# Nanobody changes against a Thermotogales S4 domain protein

The target is an RNA-binding S4 domain-containing protein from Thermotogales, and the sequence here may be one domain of it.

Target sequence: MRIDKFLKLSGLIKRRKVSQEMIKAKMVKRNGITLKAGSRISEGDVLEIEFYNKRLKIRVKNLDPKKPEYEVLEETRVWSDSP

The site combines a helix, its flanking loops and a nearby strand, offering both charged and nonpolar surface. The binder is a nanobody (VHH), numbered sequentially along its chain.

Starting nanobody: QVQLQESGGGLVQAGGSLTLSCAVSGLTGRPFGAGWFRQAPGKEREFVAAIYWYGGDTYYTDSVKGRFTISRDNAKNTVFLQMNSLKPEDTAVYYCAATRNPYDGDLDEEEAYAYWGQGTQVTVSS

In silico complex, binder last:
Amino acid sequence: MRIDKFLKLSGLIKRRKVSQEMIKAKMVKRNGITLKAGSRISEGDVLEIEFYNKRLKIRVKNLDPKKPEYEVLEETRVWSDSP
Amino acid sequence: QVQLQESGGGLVQAGGSLTLSCAVSGLTGRPFGAGWFRQAPGKEREFVAAIYWYGGDTYYTDSVKGRFTISRDNAKNTVFLQMNSLKPEDTAVYYCAATRNPYDGDLDEEEAYAYWGQGTQVTVSS
């Protein structure tokens, strides 16, 4: 399954366009390696997703075609530069 | 603090051109998205243009398509609005907006933006 499709279908990101922009922004990694827009993921993959104020580490549980599932392994707070 | 500073507004004759600039300072890193909104006298503020910073994809309201171009300079954290073929109905205060957070809606929504400039007046005379 493509990473942008996984992020959208799993509910991590509601809109596929936003997931694509996050990938272009290098906010999604697997094993320390930045994923590309065409990257495919597999069951058991550990992904790191960098948001503005947090980093999530997740494991891909399954790749169900309609609703793939993940588990949160770790959530790390990141320094905020908001007012 | 994060600050957005617009410049480049003014008075121009119909058919003319202006380039608006918006420098983003005080932000750690680069924006996720940036946009321009405008408010004419007696009207609600409306969406003009937006850009996803990293991918560079752009969006425009229908009335400005083909005339306006949004762009950004990664090195300067600056967003631009090139306005060509200006019409009197383009007269408004133009606001720059930016966000660092991924927003799961459309960038044509004001809710997408955490940071706003004070606005710059554009007046197009007939």

All structures and outcomes described here are computed predictions, with no experimental measurement behind them.

At the start, binder F32 in CDR1 and P102 in CDR3 rest against target M22 and M27. In CDR2, binder Y52, Y54 and D57 line the target helix from K17 to A25. In CDR3, D104 and D106 meet the target's basic K14–R15 loop, and R100 pairs with target D81. Both chains have a Y52. Each candidate is made from, and compared with, the best design so far, called the incumbent.

## N101G+Y103I+G105L

This candidate scores above the starting design and becomes the incumbent. Binder position 101 mostly withdraws from target Y52, and I103 takes over that contact, whereas the old tyrosine only grazed target V18. Binder P102 gains target F51, and the backbones of binder W53 and Y54 hydrogen-bond to target E21. Glycine may let the loop bring a nonpolar side chain to the aromatic ring, though the three changes share the credit.

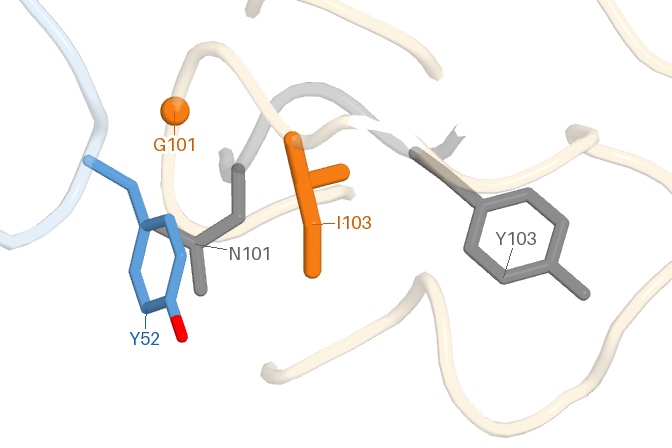
N101G and Y103I beside target Y52, with old side chains gray, new ones orange and target residues blue. In every panel, a dashed line is a polar contact in that particular model; only those that persist from model to model count as bonds in the text.

## G55S+L105G+L107V

These changes score about level with the incumbent, which stays. Binder S55 hydrogen-bonds to target E21, G105 only brushes target V18, and position 107 remains off the interface. The pose shifts: binder R100 gains a salt bridge to target E50, while binder W53 and Y54 lose their backbone bonds to target E21. Gains and losses plausibly cancel.

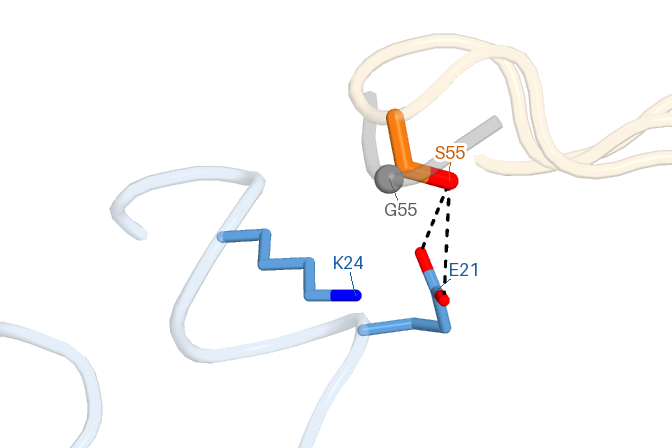
G55S with target E21 and K24.

## I103M+L105E+Y115F

The candidate scores below the incumbent. Binder M103 gives up isoleucine's contact with target Y52, E105 finds no lasting partner, and F115 merely skims target S82. Binder P102 also loses target F51, and binder R100 its salt bridge. Flexible methionine may seat the loop less well than branched isoleucine, but its effect is not isolated.

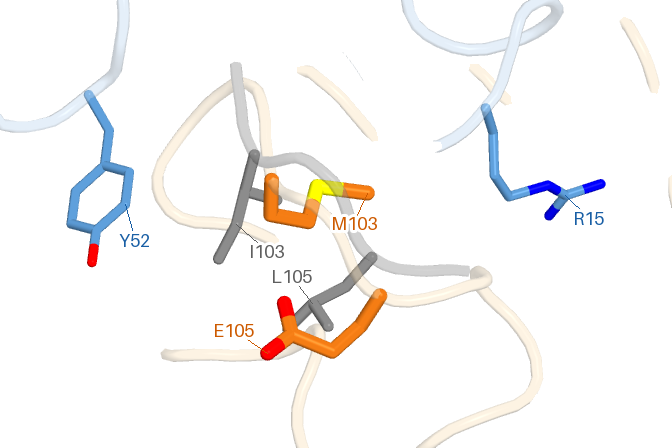
I103M and L105E with target R15 and Y52.

## G55S+D57S+L105G

This combination scores below the incumbent. Binder S55 bonds to target E21 and lies against target K24, but binder Y54 loses K24, and the backbone bonds from binder W53 and Y54 disappear. Positions 57 and 105 touch the target only lightly before and after. The rearranged CDR2 contacts, or the removal of negative charge near target lysines, could account for the drop.

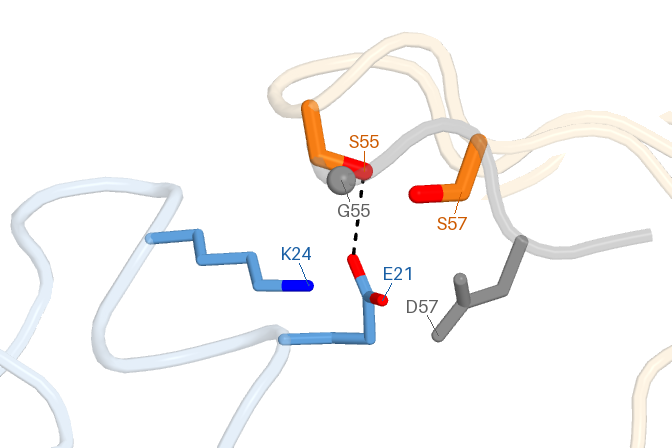
G55S and D57S with target E21 and K24.

## P102V

On its own, P102V scores below the incumbent. Valine keeps proline's nonpolar contacts with target M22, M27 and F51, but loses both the packing and the backbone hydrogen bond with target Y52. Binder I103 leaves that ring too. In this loop context, the loss apparently outweighs new contacts from binder F32 to target V18 and binder Y59 to target K17.

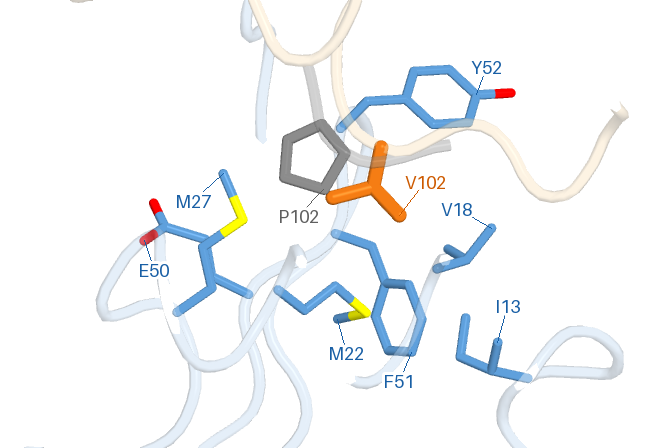
P102V among target I13, V18, M22, M27, E50, F51 and Y52.

## Y52R+Y54M+D106G

The result scores far below the incumbent, and no reliable binding pose is predicted. In the incumbent, binder Y52 and Y54 cover target K17, E21, K24 and A25, while binder D106 forms salt bridges with target R15 and K17. Removing both rings and making the binder more positive beside a basic patch are each plausible causes.

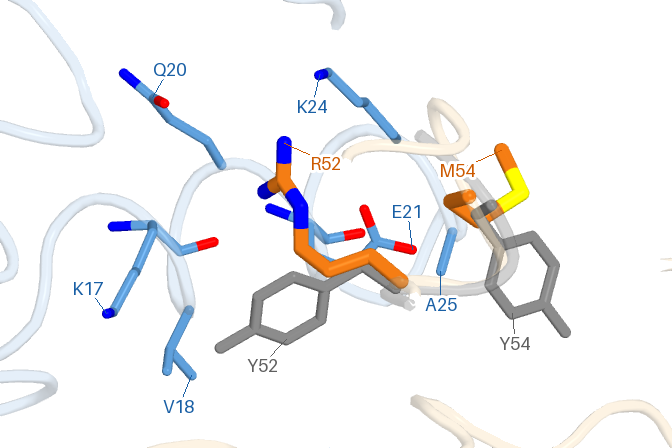
Y54M and Y52R overlaid on the incumbent's pose, with target K17, E21, K24 and A25.

## G101N+D104E+L105I

Together these score far below the incumbent, leaving the binder's placement uncertain. Positions 101 and 105 had only glancing contacts, but binder D104 hydrogen-bonded to the backbone of target K14 and R15 and paired with R15's charge. Glutamate is also acidic, yet its extra carbon may spoil that close geometry. Restoring asparagine at 101 could also constrain the loop.

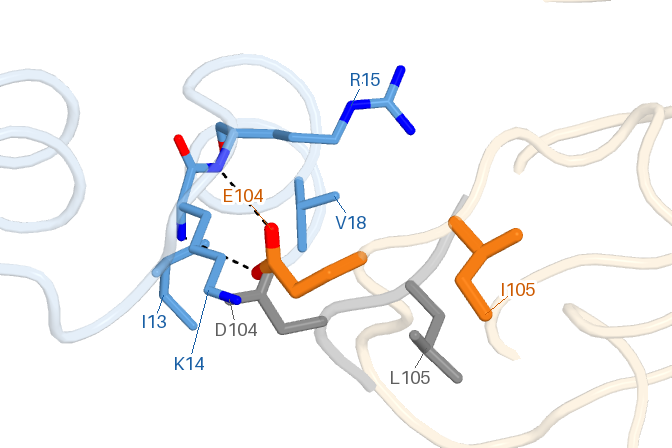
D104E and L105I with target I13, K14, R15 and V18.

## R100K+P102A+L105E

This candidate scores below the incumbent. Binder K100 lies against target Y52, abandoning arginine's contacts with target W79 and D81. Binder A102 keeps the methionine contacts and its backbone bond but no longer packs against target F51 or Y52, suggesting that alanine is too small. Binder E105 gains a salt bridge to target R15 as binder E109 loses one, so it probably adds little.

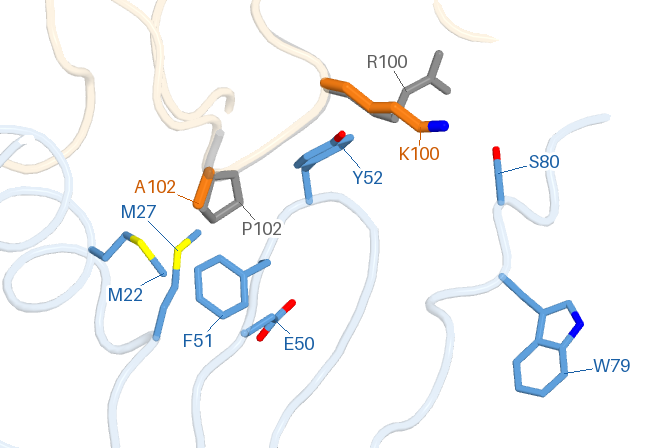
P102A and R100K with target M22, M27, F51, Y52 and W79.

## Y54L+P102L+D104Q

These changes score far below the incumbent, and the complex cannot be modelled with confidence. All three replace well-engaged binder residues. L54 lacks the ring that covered the helix, L102 may be too bulky between target M22, M27 and F51, and neutral Q104 cannot form a salt bridge with target R15. Any of them could be responsible.

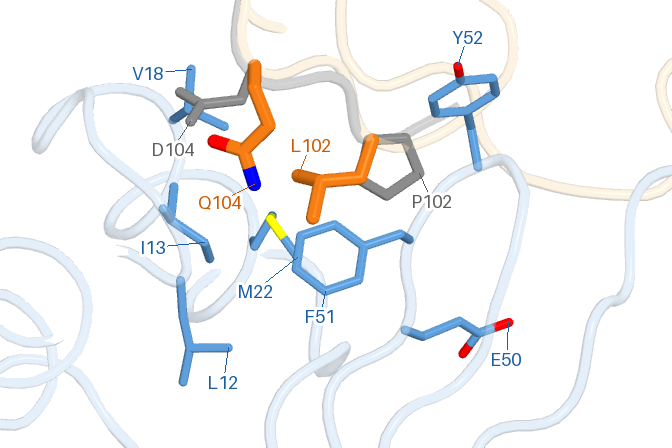
P102L and D104Q overlaid on the incumbent's pose, with target I13, V18, M22, F51 and Y52.

## A114M

A114M scores above the incumbent and is carried forward. Alanine made no lasting contact, whereas the longer methionine reaches target Y52, and binder F32 gains target A25. Methionine's polarizable sulfur suits aromatic rings, which may explain the gain. It comes despite binder R100 losing its salt bridge to target D81, and binder P102 and D106 losing some packing.

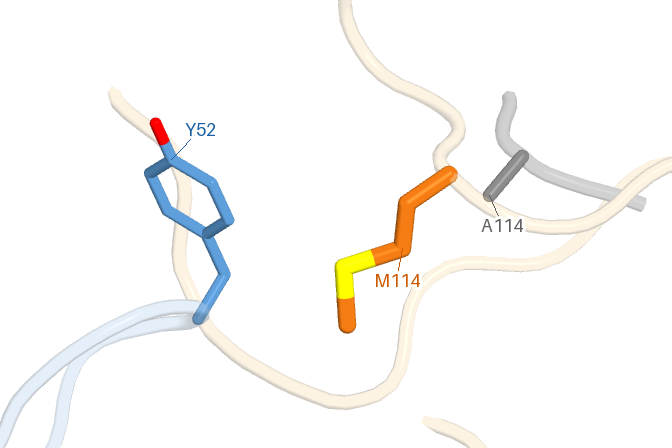
A114M beside target Y52.

## F32I+Y54M+G101I

The candidate scores far below the incumbent, with no dependable pose. Binder F32 had spanned target E21, M22, A25 and M27, and binder Y54 had covered target K24 and A25. Their replacements may fail to reproduce those broad, flat surfaces, and isoleucine at 101 may crowd the loop near target F51 and Y52.

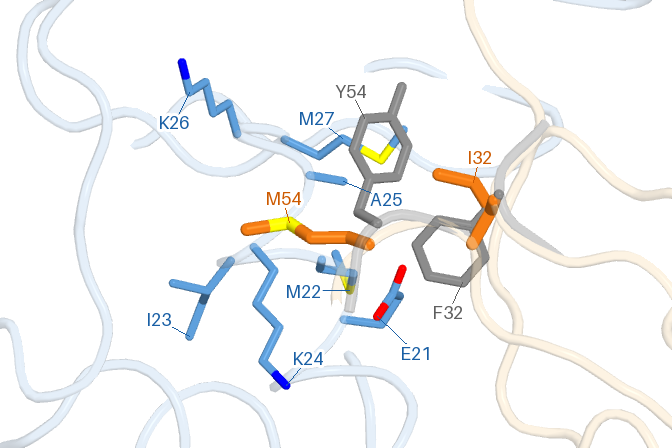
Y54M and F32I overlaid on the incumbent's pose, with target E21 through M27.

## G33T+G55S+R100L

This set scores far below the incumbent and yields no trustworthy placement. Binder G33 had no stable target contact, G55 bonded to target E21 through its backbone, and R100 made only light contacts, so the interface offers little explanation. A threonine next to binder F32 might disturb the nanobody's own loop packing.

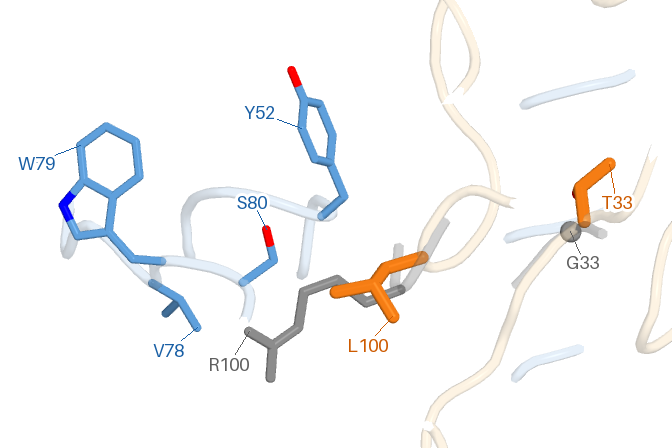
R100L and G33T with target Y52, V78, W79 and S80.

## L27Y+G55S+R100L

Here the candidate scores below the incumbent. Neither binder Y27 nor L100 holds a target contact, and binder F32 loses target A25, although binder S55 adds contacts with target E21 and K24. The cause is unclear. Because G55S+R100L retains a pose here, G33T becomes the likelier source of the previous candidate's collapse.

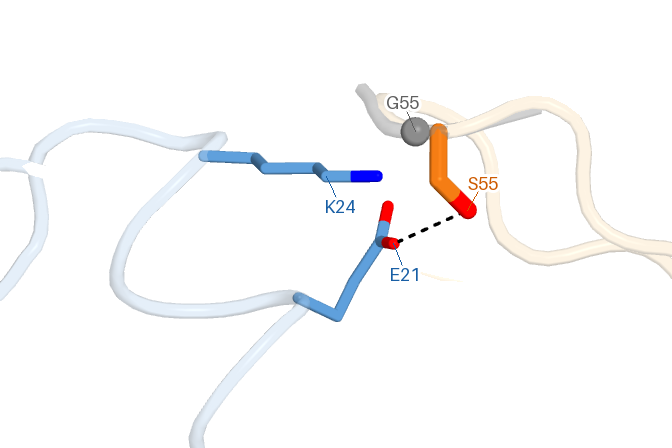
G55S near target E21 and K24.

## G55S

Alone, G55S scores about level with the incumbent and is not kept. Serine preserves the backbone bond to target E21, adds another hydrogen bond to it and touches target K24. An exposed hydrogen bond often just replaces one with water, which may be why these additions bring no clear benefit.

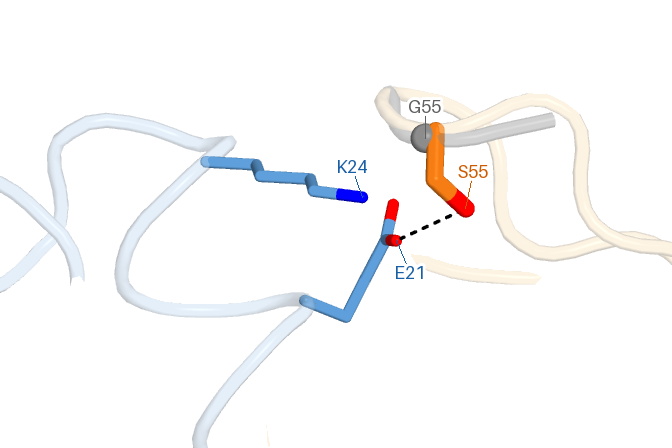
G55S beside target E21 and K24.

## P31I+R100L+P102V

This combination scores above the incumbent and replaces it. Binder V102 keeps proline's contacts with target M22, M27, E50 and F51 and its backbone bond to target Y52, and adds a second to target E50. Unlike proline, valine has a backbone NH to donate, which suits pairing along a strand. Binder I31 and L100 touch only lightly, while binder R30 now reaches target A25 and K26, and binder F32 trades target A25 for V18.

P102V alone scored below an earlier incumbent, so its value appears to depend on context. P31I, R100L or the intervening A114M could supply that context.

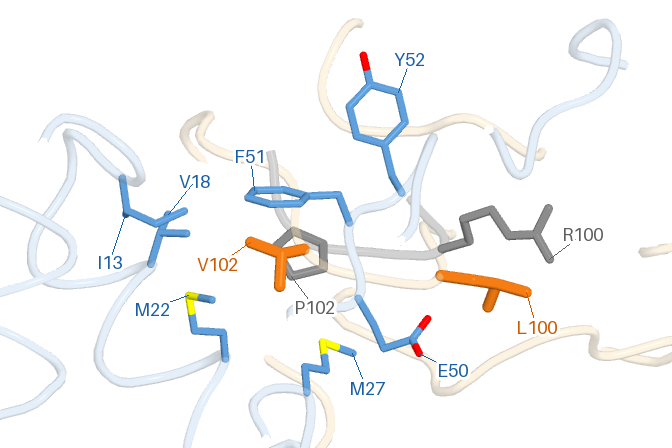
P102V and R100L with target M22, M27, E50, F51 and Y52.

## I103Y

Restoring the original tyrosine scores far below the incumbent, and no convincing pose remains. Binder I103 had rested against target Y52, and this single change isolates the position's importance. The starting design accommodated tyrosine, so the likely inference is that the remodelled CDR3 no longer has a place for the larger ring.

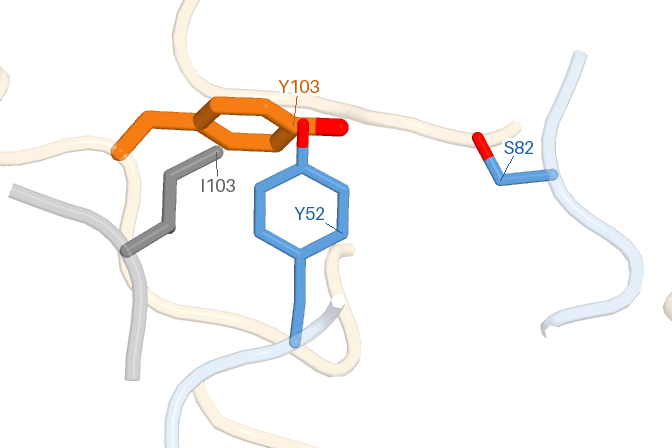
I103Y with target Y52 and S82.

## P31I+R100L+N101G+P102V+Y103I+G105L+A114M together

The best design carries these seven changes. It scores far above the start, and its interface is predicted with confidence.

Final nanobody: QVQLQESGGGLVQAGGSLTLSCAVSGLTGRIFGAGWFRQAPGKEREFVAAIYWYGGDTYYTDSVKGRFTISRDNAKNTVFLQMNSLKPEDTAVYYCAATLGVIDLDLDEEEAYMYWGQGTQVTVSS

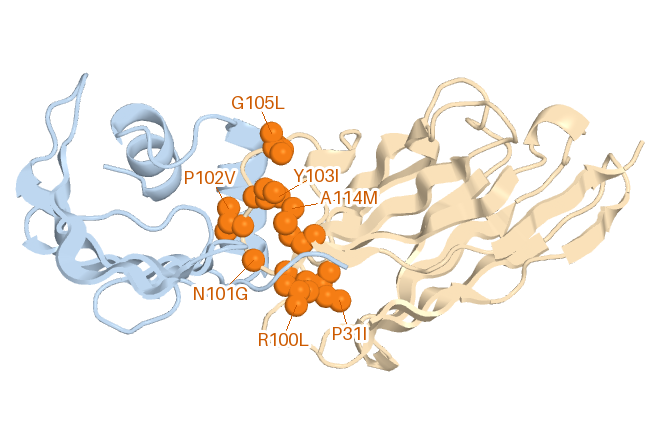
The final complex, with the target pale blue, the binder pale orange and side chains that differ from the start as orange spheres.

## What this target wants from a binder

The predictions favor nonpolar cover over target M22, M27, F51 and Y52. Binder F32 supplies a ring against the methionines, while I103 and M114 meet target Y52; these last two have direct support from single changes. Binder position 102 suits a compact residue: proline, or valine where the surrounding loop lets it pair with the target backbone. Every improved design has glycine at 101.

At the target's K14–R15 loop, the favored designs keep the short, acidic binder D104 and D106. Along the helix they keep aromatic binder Y52 and Y54. The evidence for these residues, as for binder F32, comes from combined changes.

The predictions argue against tyrosine at binder 103 in the remodelled loop, and against combinations that strip the CDR1 or CDR2 rings, alter D104, or add bulk at G33 or G101. An extra polar contact, as from binder S55 or E105, is not enough to expect tighter binding.